# Fitting a nanobody to a bacterial ParB/Sulfiredoxin domain-containing protein

This site poses a problem of mixed chemistry. A helical face with small polar and hydrophobic side chains lies beside loops bearing a glutamate, an asparagine and a histidine. A binder must cover the hydrophobic surface while compensating polar groups for the water they lose.

The target, a bacterial ParB/Sulfiredoxin domain-containing protein: MKPPLRRIHSDQTLEAGSNGVALEYWRKQPTDDIVNSLQPGQPEPLTVTSDGRILNGNTRIKVLEERGFDVNSLPREVLP

The starting nanobody: EVQLVESGGGLVQAGGSLRLSCVASGINLSTIWVAWYRQPPGNERDWVATIYREDTWYADSVKGRFTVSRDNAKNTLYLQMNSLEPEDTATYYCWDDSFDIWGQGTLVTVSS

This is the structural model for those sequences.
Amino acid sequence: MKPPLRRIHSDQTLEAGSNGVALEYWRKQPTDDIVNSLQPGQPEPLTVTSDGRILNGNTRIKVLEERGFDVNSLPREVLP
Amino acid sequence: EVQLVESGGGLVQAGGSLRLSCVASGINLSTIWVAWYRQPPGNERDWVATIYREDTWYADSVKGRFTVSRDNAKNTLYLQMNSLEPEDTATYYCWDDSFDIWGQGTLVTVSS
């Protein structure tokens, strides 16, 4: 099984500055749109290290977790 | 490789205007989250403005004075700064959320 996703940014970091703007933007989007935006091949896909640390997608994963979505089921781009 | 290169900084008198540019290569600015940050001398970087697709957001301290925009044909981000104040003195950086990439910065000095 894939390791669990691990956010690398605290909730405080994600709620500030440009990350905070993005967080509020995604909180207004349907779950399906957030999930679609994370897919491989998208401009900003869910990108992780081999041990599950999220390099791209921290904000969107936070929103999906808030909604009870099983984020560990999502496809990932893993950095070599 | 992904690169962001800022330009357009300089010395300007209070009340003046200046336009900064950020040219991107290796990444398409039209489809991602990009932002301007600034670092005043001896201080931490502060968020200034963000653009995503057709939406823009601004820090309270610059609302009404600064405008972020993008020219997709040139893959270039702009920051139009009007009614400049000495407190706007800082090195300005463009930033890409997807790759956590910063430009080298461009210095803006606003004299009183």
């Amino acid at each position: 099984m894939k390791p669990p996703l691990r956010r690398i940014h605290s909730d405080q970091t994600l709620e500030a500055g440009s990350n905070g703007v993005a967080l509020e933007y995604w909180r207004k989007q349907p779950t399906d749109d957030i999930v679609n935006s994370l897919q491989p091949g998208q401009p900003e896909p869910l990108t992780v290290t081999s041990d599950g640390r999220i390099l791209n997608g921290n904000t969107r994963i936070k929103v999906l977790e808030e909604r009870g979505f099983d984020v560990n089921s999502l496809p990932r781009e893993v950095l070599p | 490789e992904v690169q962001l290169v800022e330009s357009g900084g300089g010395l300007v008198q209070a009340g003046g205007s200046l336009r900064l540019s950020c040219v991107a290569s290796g990444i398409n600015l039209s489809t991602i989250w990009v932002a301007w940050y600034r670092q005043p001398p001896g201080n931490e970087r502060d968020w200034v403005a963000t653009i995503y697709r057709e939406d823009t957001w601004y820090a309270d301290s610059v609302k009404g004075r600064f405008t972020v925009s993008r020219d997709n044909a040139k893959n270039t981000l702009y920051l139009q700064m009007n009614s400049l104040e000495p407190e706007d003195t800082a090195t300005y950086y463009c930033w890409d959320d997807s790759f956590d990439i910063w430009g080298q910065g461009t210095l803006v000095t606003v004299s009183s």

Numbering runs sequentially along each chain, without an antibody scheme. All structures and effects here come from computation, and none from experiment. Each candidate is compared with the parent, the best design so far. Substitutions are always in the nanobody.

## I32Y

Q: I32 in CDR1 rests against target E44. What does tyrosine do there?

A: The candidate is predicted to bind more weakly. Y32 only grazes target P43, E44 and N56. Nanobody Y52 gains a hydrogen bond to E44, but S98 and the W33 backbone lose theirs, suggesting that the ring disturbs the glutamate's surroundings.

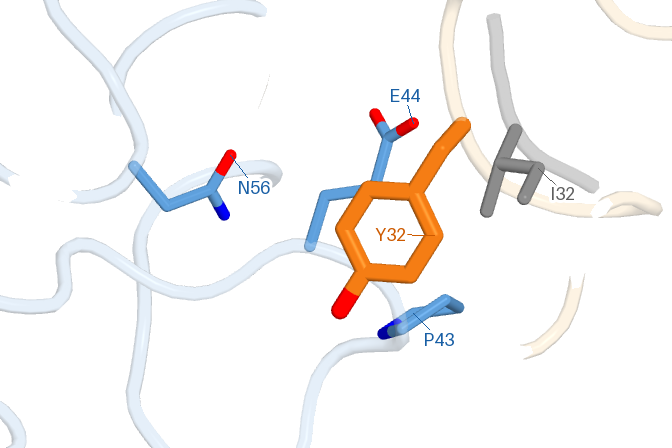
I32Y near target P43, E44 and N56, with the old side chain gray, the new one orange and target residues blue. Here and below, any dashes link polar atoms that lie close in one sampled model; the text goes by what most predictions agree on, which may be fewer bonds.

## S98T

Q: S98 in CDR3 touches target E44 and hydrogen-bonds to it. How does threonine compare?

A: Predicted binding is essentially unchanged, so the parent stays. T98 keeps the hydrogen bond, and its extra methyl apparently adds little.

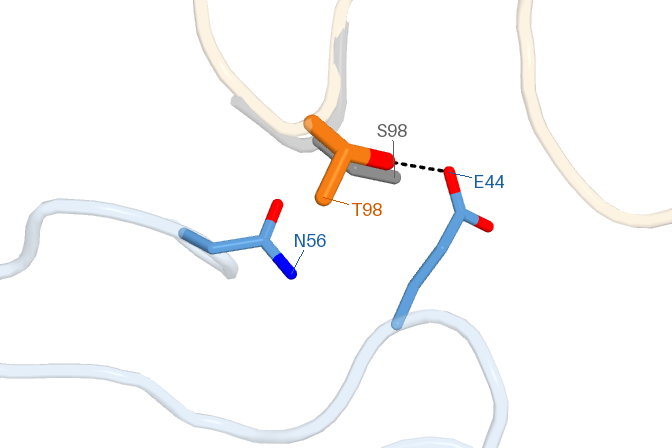
S98T near target E44 and N56.

## W57E

Q: W57 in CDR2 covers target V21 and Y25. What happens with glutamate?

A: The candidate is predicted to bind much more weakly, and no reliable complex emerges. A carboxylate is probably a poor replacement for a ring over this hydrophobic patch.

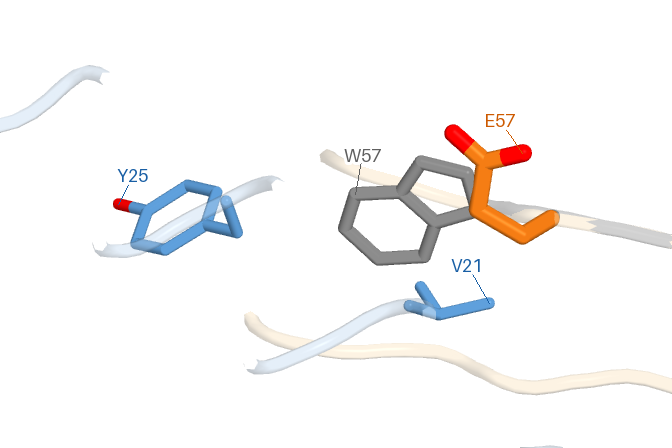
W57E, laid onto the parent's pose, with target V21 and Y25.

## A35F

Q: A35 in CDR1 just brushes target S18. What about phenylalanine?

A: It is predicted to bind far more weakly. F35 contacts S18, but nanobody T50 loses its hydrogen bond there, W95 loses contact, and Y37's bond shifts off the serine's backbone. The ring likely crowds a snug pocket.

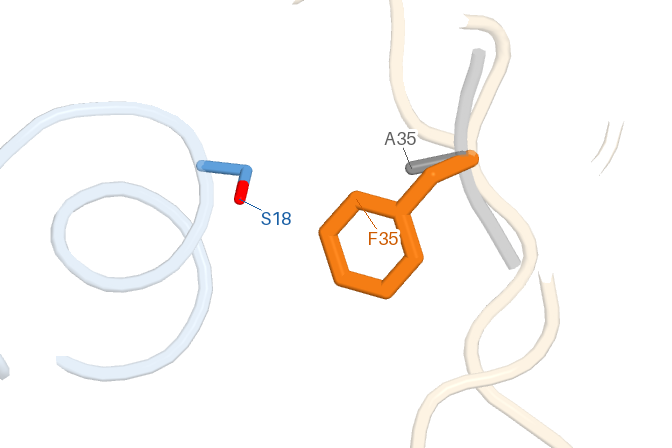
A35F beside target S18.

## T50M and S98L

Q: T50 in CDR2 hydrogen-bonds to target S18, and S98 to target E44. What if they become methionine and leucine?

A: The pair is predicted to bind more weakly. M50 lies against S18 and V21, and L98 against E44, without those hydrogen bonds. Nanobody Y37's bond shifts and W95 leaves S18, so hydrophobic contact may not repay the disruption.

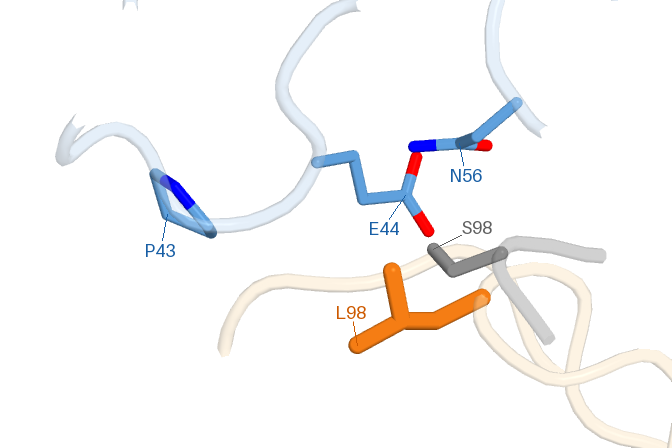
S98L near target P43, E44 and N56.

## Y52K

Q: Y52 in CDR2 leans on target Y25. How does lysine fare?

A: This candidate is predicted to bind much more weakly. K52 forms a salt bridge with target E44, but both it and nanobody W57 lose contact with Y25. The aromatic packing seems worth more than the charge pair.

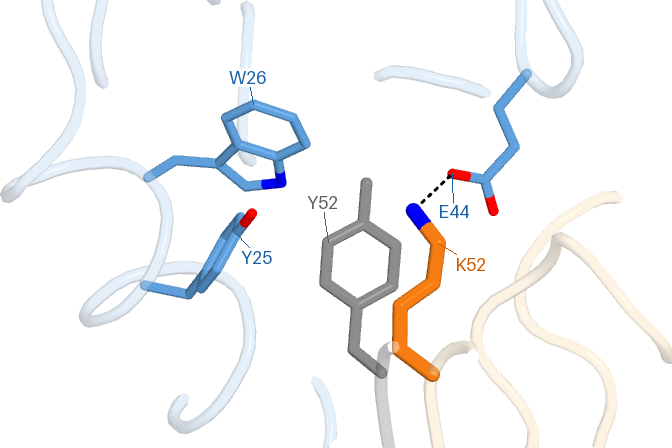
Y52K with target Y25, W26 and E44.

## T50I and S98I

Q: What if T50 and S98, the hydrogen-bond partners of target S18 and E44, both become isoleucine?

A: The nanobody is predicted to bind more weakly. I50 meets S18 and V21, I98 meets E44, and both hydrogen bonds vanish. Nanobody Y37 and W95 are disturbed as with M50, suggesting that S18 prefers a small polar neighbour.

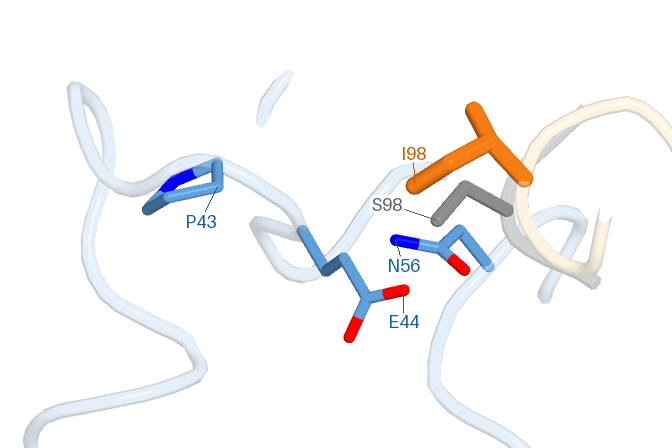
S98I near target P43, E44 and N56.

## I32L and S98L

Q: I32 and S98 both contact target E44. What does leucine at both positions do?

A: Predicted binding stays about level, and the parent is retained. L32 touches target P43 and E44, and L98 touches E44 and N56. Added packing may offset the missing hydrogen bond. Since L98 is tolerated here, position 50 is the likelier culprit in the earlier pairs.

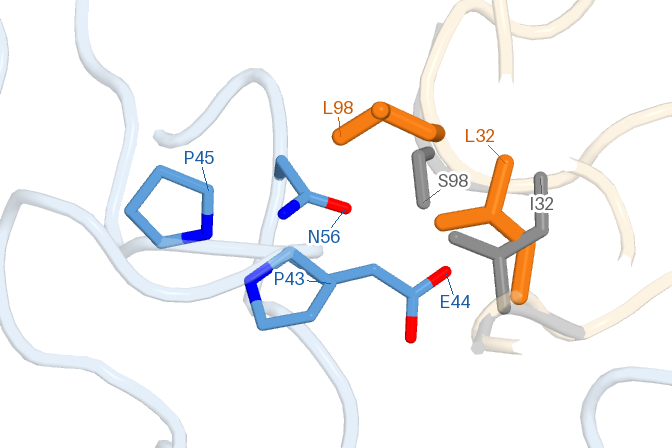
S98L and I32L with target P43, E44, P45 and N56.

## A35I and S98W

Q: A35 skims target S18, while S98 bonds to target E44. What follows from isoleucine at 35 and tryptophan at 98?

A: The candidate is predicted to bind far more weakly, with no dependable placement. Crowding at 35 would agree with A35F, but the tryptophan could also contribute.

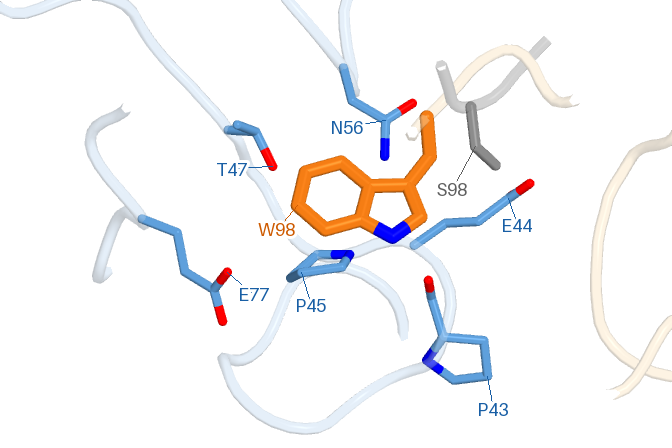
S98W with nearby target residues, including E44, T47 and N56.

## W33L

Q: W33 in CDR1 lies across target A22 and Y25, and its backbone bonds to E44. How does leucine compare?

A: It is predicted to bind much more weakly, and the complex becomes uncertain. Leucine is hydrophobic too, so the indole's broad, flat shape probably matters.

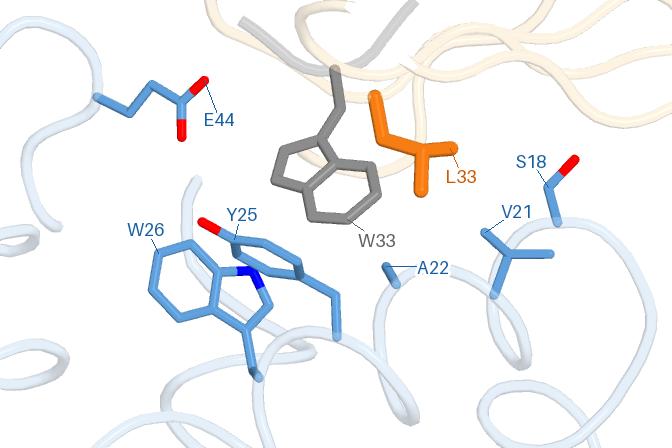
W33L with target residues including V21, A22, Y25 and E44.

## I32N

Q: I32 sits against target E44. What does asparagine bring?

A: The candidate is predicted to bind more weakly. N32 hardly reaches E44, and the nanobody's W33 backbone loses its bond to that glutamate. The amide apparently supplies nothing in return.

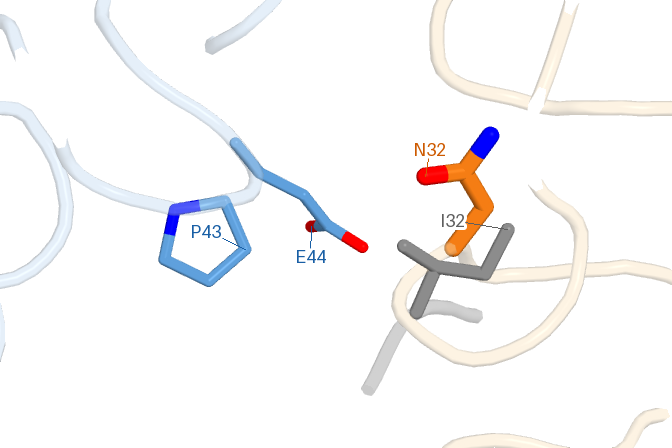
I32N near target P43 and E44.

## I32L and W95Y

Q: I32 contacts target E44, and W95 in CDR3 contacts target S18. What happens with leucine at 32 and tyrosine at 95?

A: Together they are predicted to bind more weakly. L32 keeps E44 contact, but Y95 leaves S18 and merely grazes target N19. The W33 backbone bond also disappears, so either substitution could be responsible.

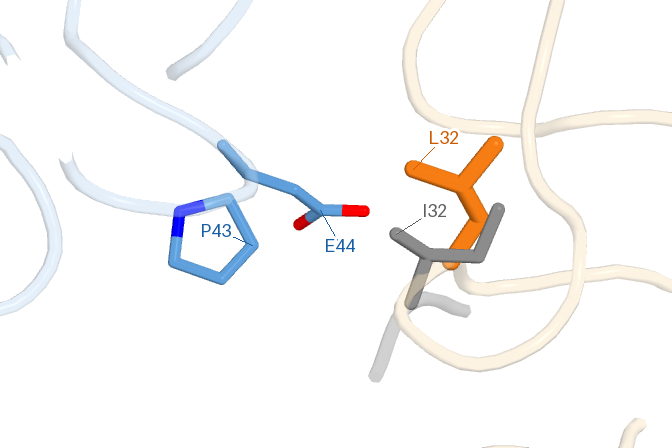
I32L near target P43 and E44.

## W95F and D97S

Q: W95 touches target S18, and D97 in CDR3 holds a negative charge near target E44. What if they become phenylalanine and serine?

A: Predicted binding hardly changes, and the parent stays. F95 has no lasting contact, S97 brushes target N19, and nanobody D100 gains a hydrogen bond to target H9. Reduced repulsion may balance the lost packing.

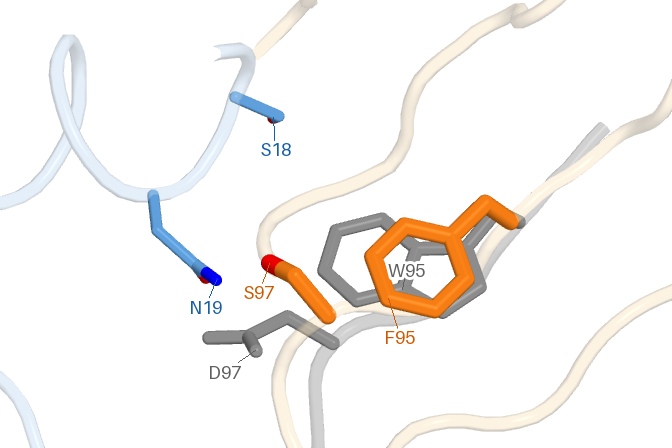
D97S and W95F with target S18 and N19.

## I32T and D97Q

Q: I32 rests on target E44, and D97 carries a like charge nearby. How do threonine at 32 and glutamine at 97 fare?

A: The candidate is predicted to bind more tightly and becomes the parent. T32 only skims E44, while Q97 lightly touches target N19, A22 and T59. These faint contacts explain little. Relief of repulsion is plausible, though neither substitution is tested alone.

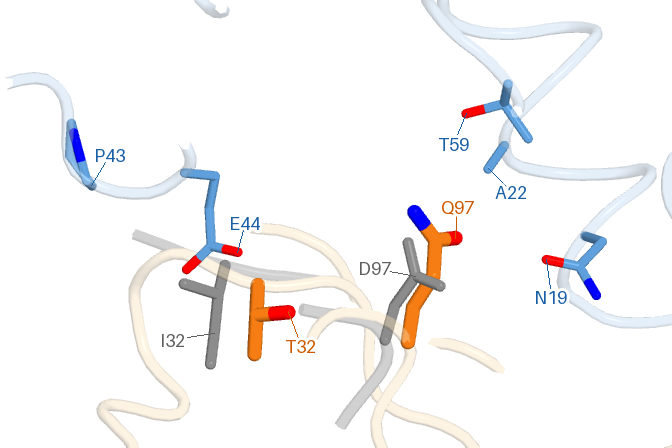
D97Q and I32T with target N19, A22, P43, E44 and T59.

## W57Y and D100T

Q: W57 covers target V21 and Y25, and D100 in CDR3 grazes target H9. What about tyrosine at 57 and threonine at 100?

A: This pair is predicted to bind more tightly, and both substitutions carry forward. Y57 keeps the V21 contact but not Y25. T100 hydrogen-bonds to H9, and nanobody T31 gains a bond to target E44. Those bonds may account for the gain, which cannot be assigned to either substitution.

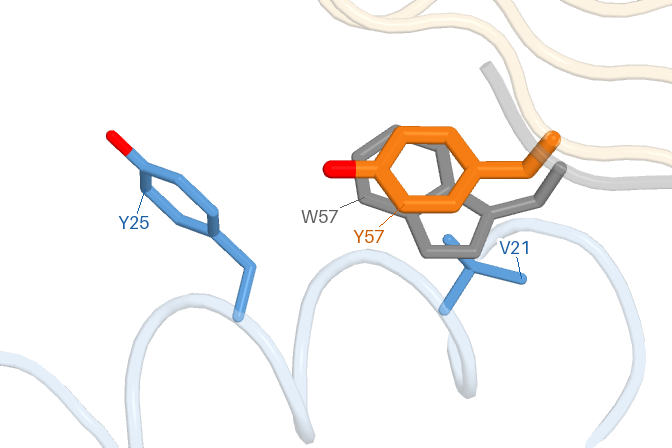
W57Y beside target V21 and Y25.

## A35T and W95Q

Q: A35 brushes target S18, and W95 now contacts both S18 and N19. What do threonine at 35 and glutamine at 95 do?

A: They are predicted to bind far more weakly, with no trustworthy pose. A branched side chain may crowd S18, the missing ring may leave a gap, or both.

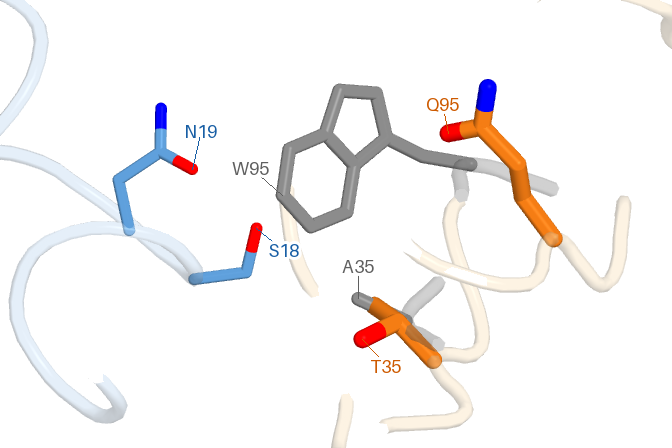
W95Q and A35T with target S18 and N19.

## Y57R

Q: Y57 rests on target V21. How does arginine compare?

A: The candidate is predicted to bind much more weakly. R57 keeps V21 contact and adds a salt bridge with target E24, so the contacts do not explain the loss. Taken with W57E, it suggests that this position suits a neutral ring better than either charge.

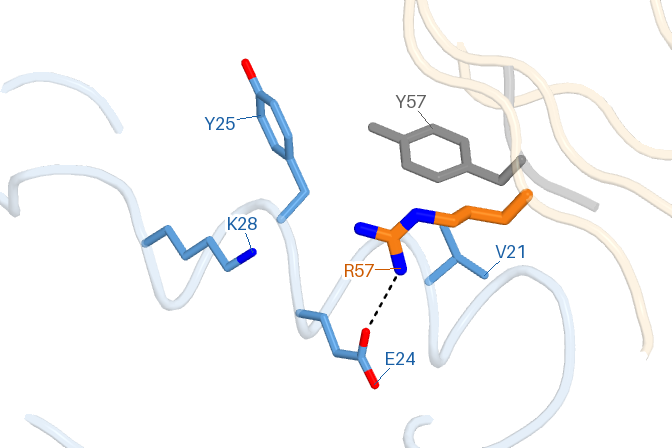
Y57R with target V21, E24, Y25 and K28.

## S98A and T100Q

Q: S98 hydrogen-bonds to target E44, and T100 to target H9. What if they become alanine and glutamine?

A: The nanobody is predicted to bind more weakly. A98 only grazes target E44, L55 and N56, and Q100 touches H9 without bonding. The parent's hydrogen bond from Q97 to target N19 also goes. Polar contacts seem to be lost with little packing in exchange.

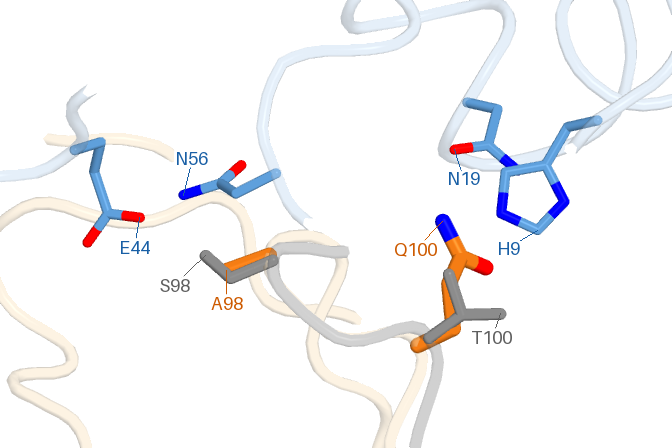
S98A and T100Q with target H9, N19, E44 and N56.

## T100Y

Q: T100 forms a hydrogen bond with target H9. What does tyrosine do in its place?

A: It is predicted to bind more tightly and is kept. Y100 lies against target H9 and N19 and hydrogen-bonds to N19, while nanobody Q97 loses its bond there. Nanobody F99 also gains contact with target L55. The ring probably succeeds by combining broad packing with a polar tip.

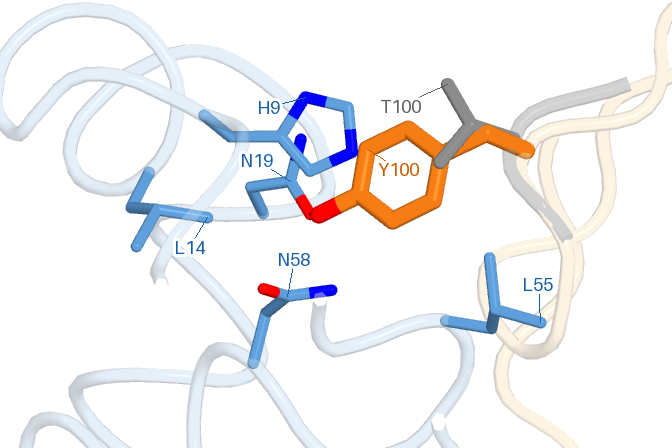
T100Y with target H9, L14, N19, L55 and N58.

## The resulting nanobody

The best design carries I32T, W57Y, D97Q and D100Y. It is predicted to bind much more tightly than the start, with a confidently modelled interface.

Its sequence: EVQLVESGGGLVQAGGSLRLSCVASGINLSTTWVAWYRQPPGNERDWVATIYREDTYYADSVKGRFTVSRDNAKNTLYLQMNSLEPEDTATYYCWDQSFYIWGQGTLVTVSS

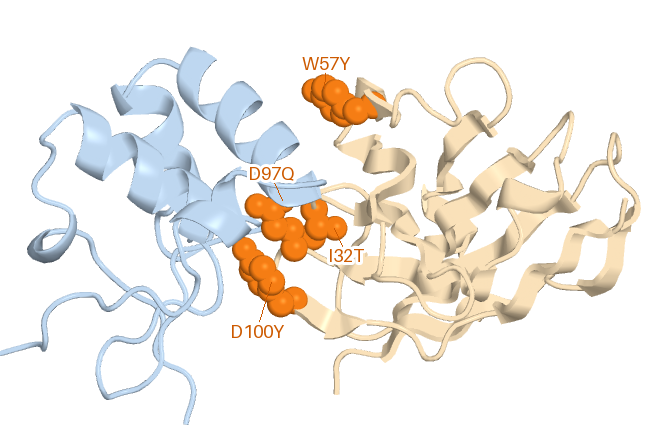
The final complex, with the target pale blue, the nanobody pale orange and the side chains that differ from the start as orange spheres.

## What this target wants

The predictions favor aromatic cover for the target's V21, A22 and Y25, supplied by nanobody W33, Y52 and Y57 alongside framework W47. Target S18 appears to need a close fit, with a small A35, hydrogen bonds from Y37 and T50, and packing from W95.

Near target E44, the favored design uses the hydroxyl-bearing T31 and S98 as hydrogen-bond partners, although 98 also tolerates threonine and, alongside L32, leucine. It pairs T32 with a neutral Q97, which bonds to target T59. F99 covers target L55, and tyrosine at 100 engages H9 and N19.

The predictions argue against enlarging 35, replacing W33 with leucine, putting tyrosine or asparagine at 32, and probably against larger hydrophobic residues at 50. They also disfavor trading the rings at 52 and 57 for charged side chains, even when a salt bridge forms.